# Mutations in a minibinder against a bacterial HTH-like domain-containing protein

The binder covers a largely hydrophobic patch on a bacterial HTH-like domain-containing protein, formed by helices and the short strand near the end of the chain. Every structure and outcome described here reflects a computational prediction of the interface, not a laboratory measurement.

Target sequence: MTEKDLGKILKEMHDKAEEGFESTNILLFGIEFAQIILKQNYKSTNIVRASGLHPSYSIELRKGVKLSKFVRPI

Starting binder, 77 residues: SELELAEILHEAFDLMRSYLPPPGASREERIRARREGYAEAKERFGSLLSEDLLEVLKNAPIFEVVPPEEFAAQQQQ

The predicted pose of the binder on its target:
């Protein structure tokens, strides 16, 4: 799974979000894919760029990755 | 400490899980259960959790909390 693949998934999750909850779904994405991102040493900025979403979303994505020490996907 | 936060989060998620309907429940039943569970969890634990963790708690059904004993073991690396 590449940064480009992750970018596509990120875009899909963002677009499925209810209005006003786009950042929430970015956070959840970061938690869900944190192990892949960390293990492969992928960059949040590259993933967001590949998604076509606004670059500022990399901040929220990084928050999700950091929160993965507390939670993990079922 | 982060360990104390992990323990609090575990309790908050346990509360959320106590509201989960049985397998096979309708989408509407799952949405209602999540809303009710979050309201109670926020009332009990909301002052103890960051905004980011409260956001995760709203979505508790798709995540599980790293058990406090596992979290503590990771900190001893």
């Amino acid at each position: 799974m590449t940064e480009k693949d992750l970018g596509k998934i990120l875009k899909e999750m963002h677009d499925k979000a209810e209005e006003g909850f786009e950042s929430t779904n970015i956070l959840l994405f970061g938690i869900e894919f944190a192990q892949i991102i960390l293990k492969q040493n992928y960059k949040s900025t590259n993933i967001v760029r590949a998604s076509g979403l606004h670059p500022s979303y990399s901040i929220e994505l990084r928050k999700g990755v950091k929160l993965s020490k507390f939670v993990r996907p079922i | 400490s982060e360990l104390e936060l992990a323990e609090i989060l575990h309790e908050a998620f346990d509360l959320m899980r106590s509201y989960l309907p049985p397998p096979g429940a309708s989408r509407e039943e799952r949405i209602r259960a999540r809303r009710e569970g979050y309201a109670e969890a926020k009332e009990r634990f909301g002052s103890l959790l960051s905004e980011d963790l409260l956001e995760v708690l709203k979505n508790a059904p798709i995540f599980e909390v790293v058990p406090p004993e596992e979290f503590a073991a990771q900190q001893q690396q």

At the start, the binder's first helix rests against target F70, and its third helix lies across target L27, K63, L67, F70 and V71. Binder I62, E64 and V66 form backbone hydrogen bonds with target I74, R72 and F70, respectively. Binder glutamates form salt bridges with target K69 and R72. Each trial mutates the working design, the best binder up to that point.

Trial 1. V65S is predicted to be about equivalent to the working design. Both valine and serine at this position in the binder's strand only graze target F70 and V71, which suggests that valine's hydrophobic surface adds little to the interface. A salt bridge appears between binder R27 and target E18 without a net gain, and V65 stays.

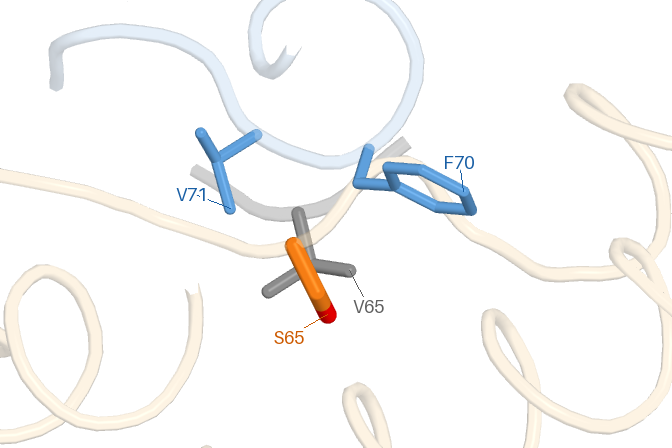
V65S beside target F70 and V71, with the old side chain gray, the new one orange and target residues blue. Dashes in these pictures mark polar contacts in a single prediction; a bond that most other predictions lack is treated as absent in the text.

Trial 2. For L5Y+V56I, the computed verdict is detrimental. Binder L5, in the first helix, normally contacts target F70, and V56, in the third, contacts target V71. The variant cannot be placed reliably on the target. Both replacements are larger and may crowd the interface, but their effects cannot be separated.

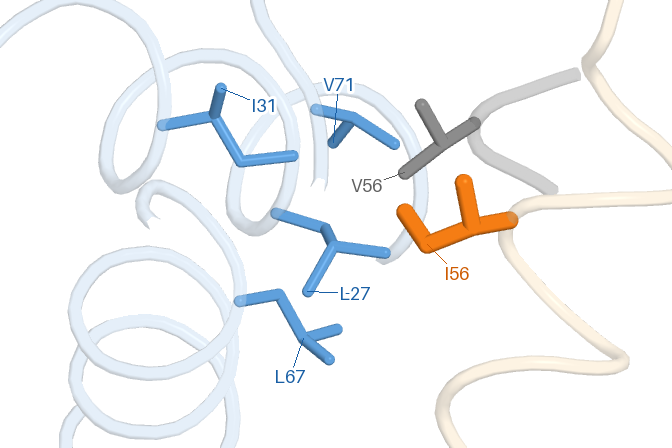
V56I with target L27, I31, L67 and V71.

Trial 3. Against the working design, V65I is predicted to make a poorer binder. Isoleucine adds one carbon to a side chain that only skims target F70 and V71, yet the modelled complex becomes uncertain. The marginal contacts of the original valine do not explain the loss.

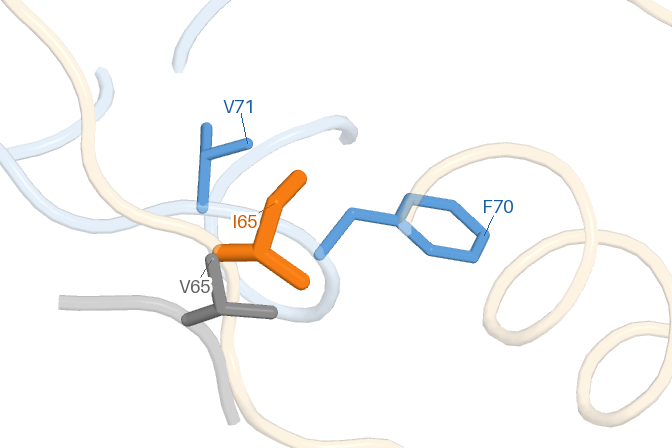
V65I next to target F70 and V71.

Trial 4. The V56Y mutation seems to hurt predicted binding badly. The compact valine in the third helix sits against target V71, whereas the tyrosine variant has no dependable bound arrangement. A large ring with a polar tip probably does not fit this hydrophobic space.

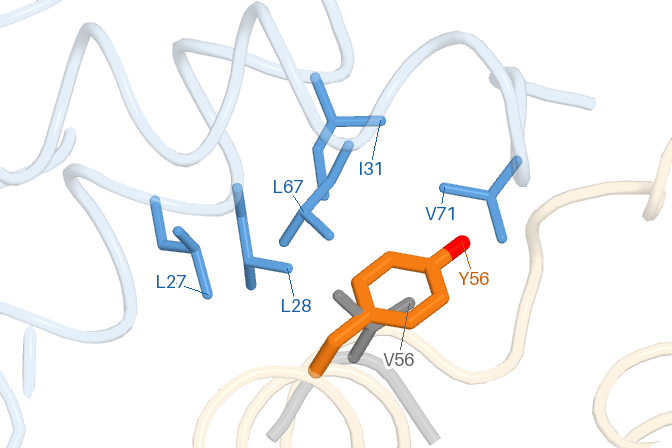
V56Y laid onto the earlier design's pose, with target L27, L28, I31, L67 and V71.

Trial 5. The prediction for F63Y is reduced binding. Binder F63 projects from the strand onto target L28, I31 and V71; with tyrosine there, the binder's placement is uncertain. The only addition is a hydroxyl, which is plausibly costly to bury among these nonpolar side chains.

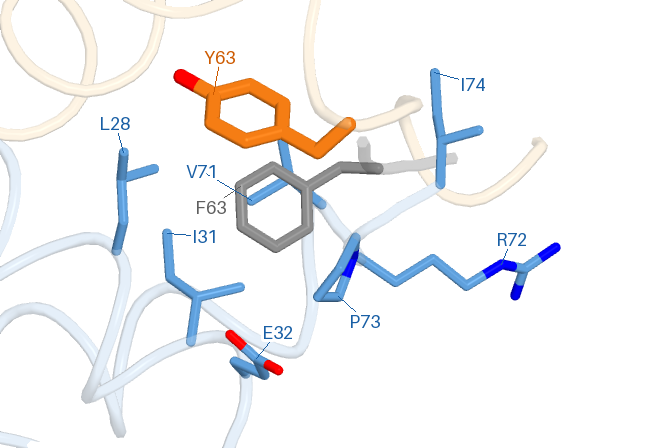
F63Y among target L28, I31, E32 and V71 through I74.

Trial 6. L53M+P61S is predicted to bind more strongly than the working design. In the third helix, L53 contacts target L67 and F70, while M53 retains only F70. Loop position 61 brushes target I74 as either proline or serine, and binder L9 loses contact with target F70. These contacts do not explain the gain, and neither mutation can be credited alone. Both are carried forward.

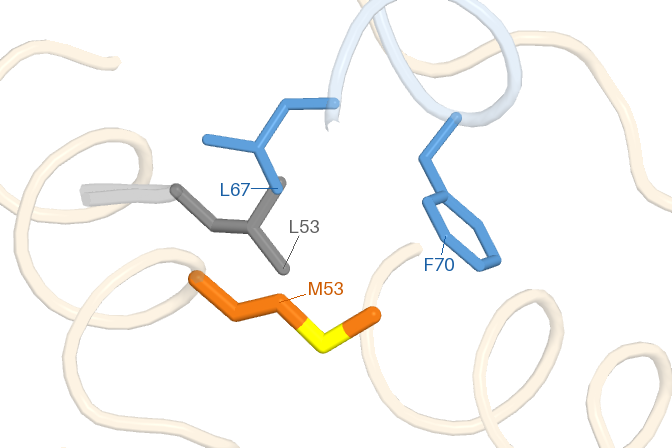
L53M with target L67 and F70.

Trial 7. The computed verdict on V56Y+E70Q is strongly detrimental. Binder V56 now lies against target L67 and V71, and binder E70, in the fourth helix, forms a salt bridge with target R72. No reliable complex emerges for the variant. Glutamine removes the bridging charge, although trial 4 suggests that the tyrosine alone could account for the loss.

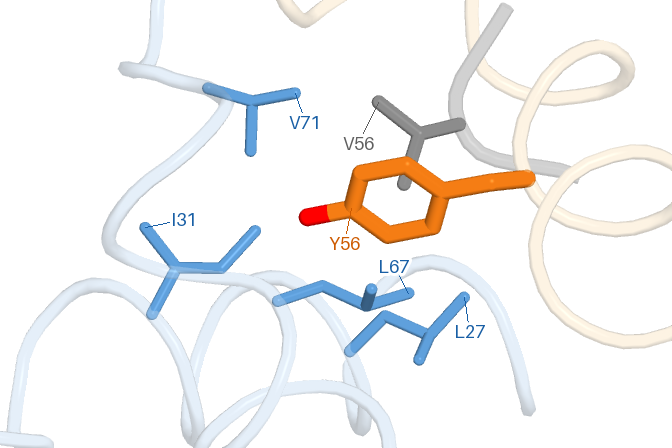
V56Y with target L27, I31, L67 and V71.

Trial 8. Relative to the working design, I62V is expected to weaken the binder. This loop residue keeps its backbone hydrogen bond to target I74, and binder E64 gains a contact with the same residue. The contacts offer no clear cause, though the longer isoleucine may support the loop better.

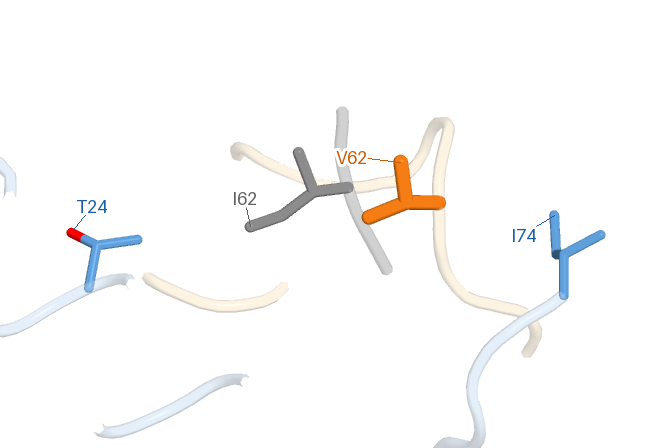
I62V near target T24 and I74.

Trial 9. F13W+F63Y appears to hurt modelled binding severely. In the first helix, F13 grazes target V71, while W13 makes no consistent target contact. Y63 keeps target L28 and I31, trades V71 for R72 and P73, and hydrogen-bonds to target E32. That bond does not rescue the variant, nor does a new salt bridge from binder R34 to target E18. F63Y is already unfavorable in trial 5, and the tryptophan may add to the cost.

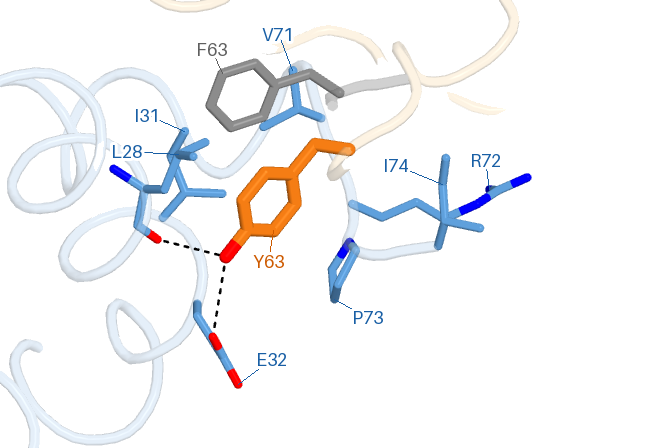
F63Y with target L28, I31, E32 and V71 through I74.

Trial 10. For E70F, the prediction is greatly reduced binding. The glutamate's salt bridge to target R72 disappears, and the phenylalanine finds no lasting partner on the target. Binder E55 also loses contact with target L27. This position in the fourth helix appears to need charge pairing more than hydrophobic bulk.

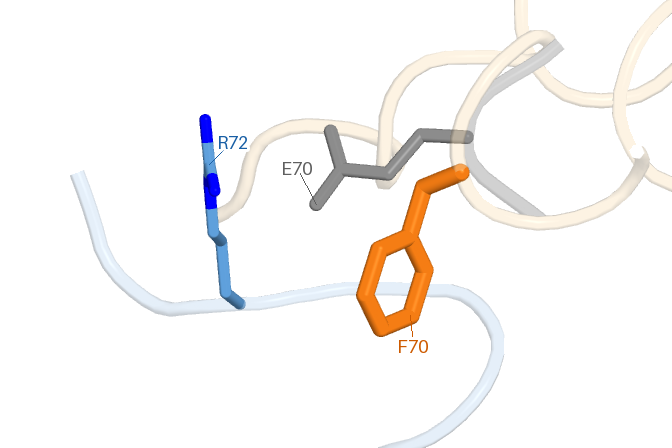
E70F and target R72.

Trial 11. E2Q+E70D is predicted to be weaker than the working design. Binder E2, in the first helix, pairs with target K69 and touches target F70, but neutral Q2 holds neither. D70 keeps its charge yet hardly reaches target R72, presumably because it is shorter. New polar contacts with target E18, E19 and T24 come with losses at target L27, K63 and F70. Either mutation could be responsible.

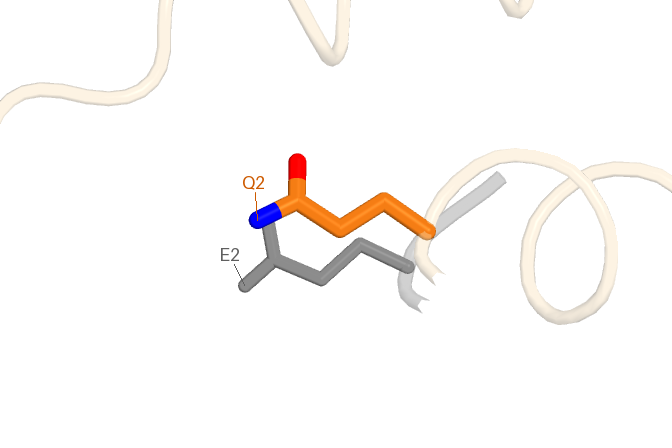
E2Q, with the old binder laid onto the new pose and no target residue near enough to draw.

Trial 12. M53R is computed to be highly detrimental. Methionine in the third helix rests on the ring of target F70, and the arginine variant yields no trustworthy placement. Leucine and methionine both fit here, so the likely problem is a charged group on a nonpolar surface.

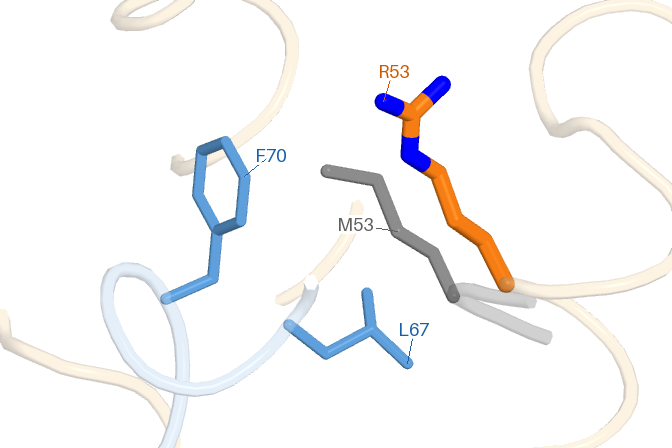
M53R beside target L67 and F70.

Trial 13. Against the working design, A60G+V66I is predicted to give a poorer binder. Both positions lie in loops. Glycine loses the alanine's faint contact with target I74. I66 keeps the valine's contacts with target F70 and V71, including the backbone hydrogen bond, and adds target K69. Glycine may loosen the loop or isoleucine may fit less well; the trial does not distinguish them.

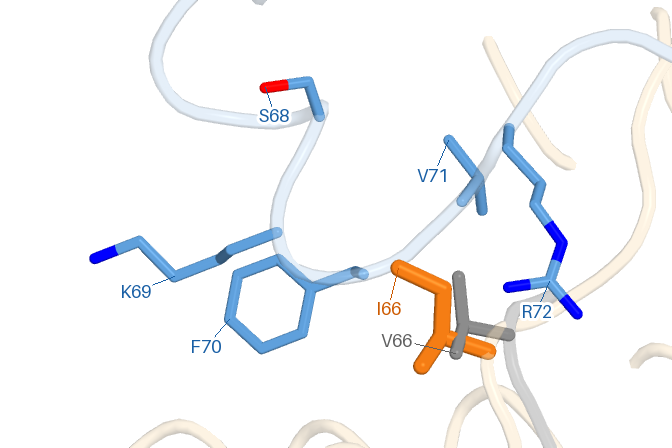
V66I with target S68, K69, F70, V71 and R72.

Trial 14. The N59F mutation seems to help predicted binding greatly. Asparagine at the end of the third helix touches only target T24, whereas phenylalanine also reaches target L28. The ring plausibly extends the hydrophobic interface, covering a leucine that binder F63 also contacts. Among other shifts, binder M53 gains target L67, while binder D52 loses its salt bridge to target K63. N59F joins the working design.

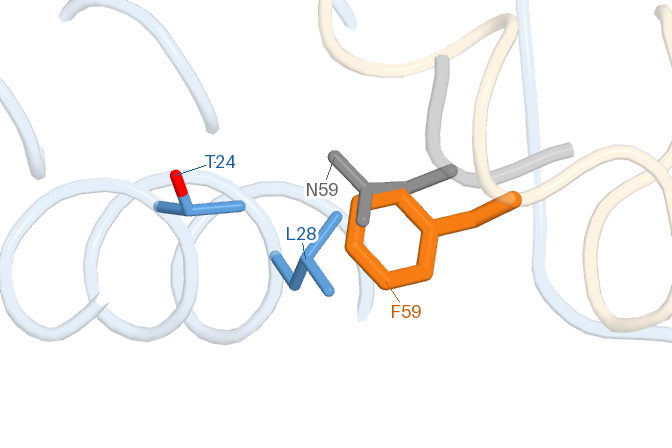
N59F with target T24 and L28, the old binder laid onto the new pose.

Trial 15. The prediction for A6H is enhanced binding. Both residues contact target F70 from the first helix, and no other contact changes. The histidine ring may offer the aromatic side chain more surface than a methyl group does, although the contacts alone do not establish this. A6H is carried forward.

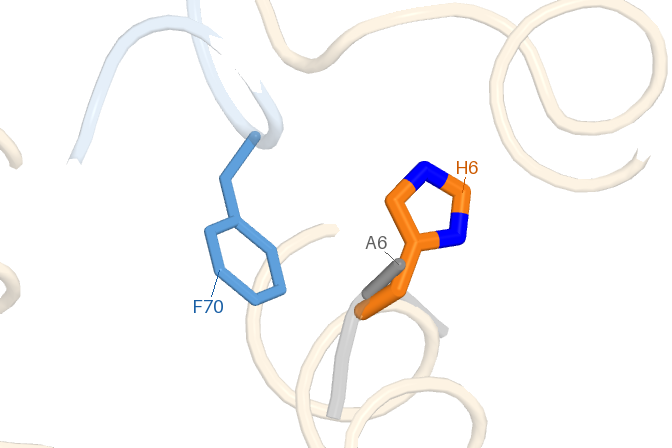
A6H beside target F70.

Trial 16. E55T+F63G is predicted to be far weaker than the working design. In the third helix, T55 still contacts target T24 and L27 but lacks the glutamate's hydrogen bond to T24. Glycine removes the ring that covers target L28, I31, R72 and P73, leaving only glancing contacts. The missing ring is probably the larger cost, though neither mutation is tested alone.

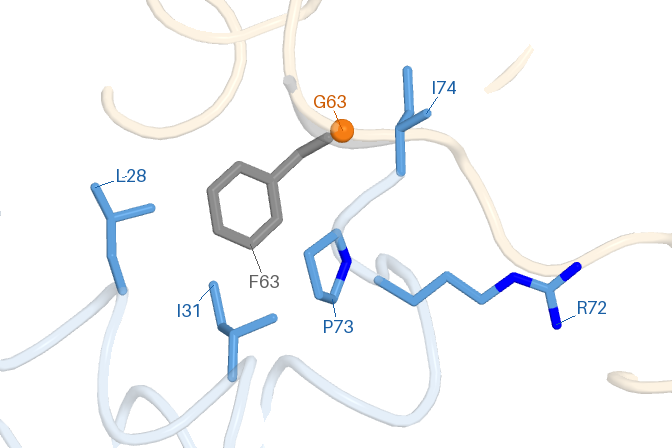
F63G with target L28, I31, R72, P73 and I74.

Trial 17. For L9G, the computed verdict is strongly detrimental. Binder L9 again lies against target F70 in the working design, and the glycine variant cannot be positioned with confidence. Glycine removes a hydrophobic side chain and tends to destabilize helices, so both the interface and the first helix may suffer.

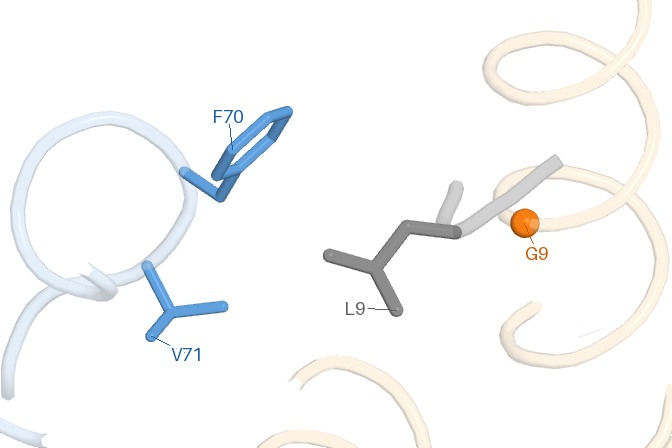
L9G laid onto the earlier design's pose, with target F70 and V71.

Trial 18. Compared with the working design, E64D is expected to bind less well. This strand residue keeps its backbone hydrogen bond to target R72 and its contact with target I74, but loses both its salt bridge and its packing with R72. The charge is unchanged, which points to aspartate's shorter reach. Binder D52 and V56 also lose contact with target L67 and V71, respectively.

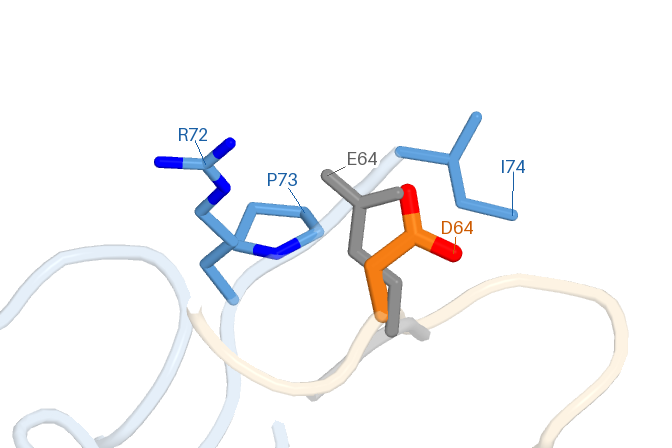
E64D alongside target R72, P73 and I74.

Trial 19. The V65Y mutation seems to hurt modelled binding substantially. Tyrosine, like valine, only skims target F70 and V71. Elsewhere, binder E2 loses target F70 and binder D52 regains its salt bridge to target K63, among other shifts that give no clear explanation. With serine tolerated and isoleucine unfavorable earlier, added bulk may disturb how the strand sits.

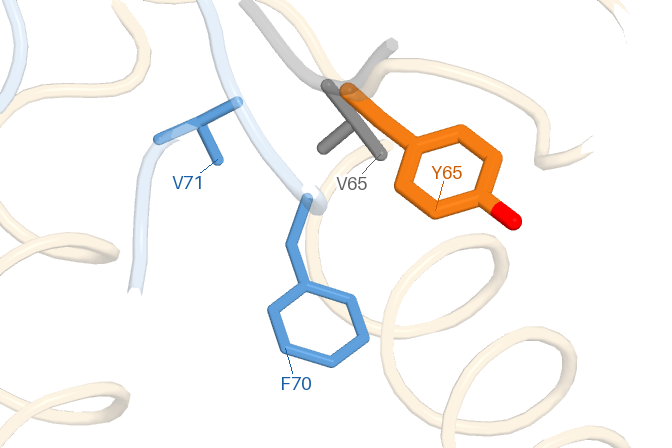
V65Y next to target F70 and V71.

The best design is the one from trial 15. It carries A6H+L53M+N59F+P61S, has a confidently modelled interface, and is predicted to bind far better than the start.

Final sequence: SELELHEILHEAFDLMRSYLPPPGASREERIRARREGYAEAKERFGSLLSEDMLEVLKFASIFEVVPPEEFAAQQQQ

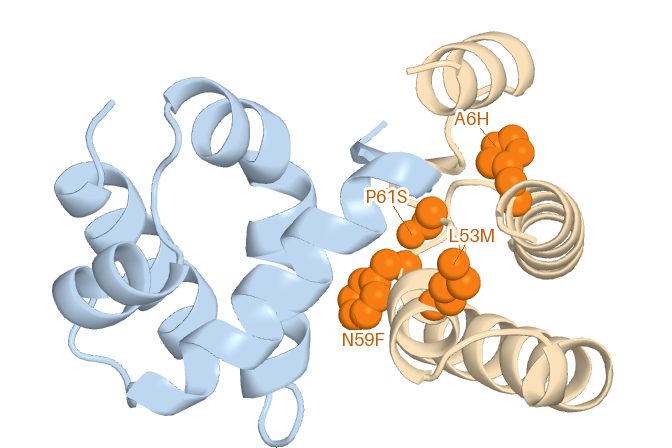
The whole final complex, with the target pale blue, the binder pale orange and side chains that differ from the start as orange spheres.

The predictions favor a binder that pairs its backbone with target F70, R72 and I74 and covers the adjacent hydrophobic surface. Around target F70, they favor binder H6, L9 and a nonpolar residue at 53, where methionine is an improvement in combination with S61. Around target T24, L28 and I31, they favor phenylalanines at binder positions 59 and 63, with F59 giving the largest single gain. Glutamates at binder 64 and 70 have the charge and reach for target R72, and binder E2 pairs with target K69, although its contribution is not isolated.

The predictions disfavor side chains larger than valine at binder 56 and 65, arginine at 53, tyrosine at 63, shortening of I62 or the bridging glutamates, and glycine in place of hydrophobic contact residues.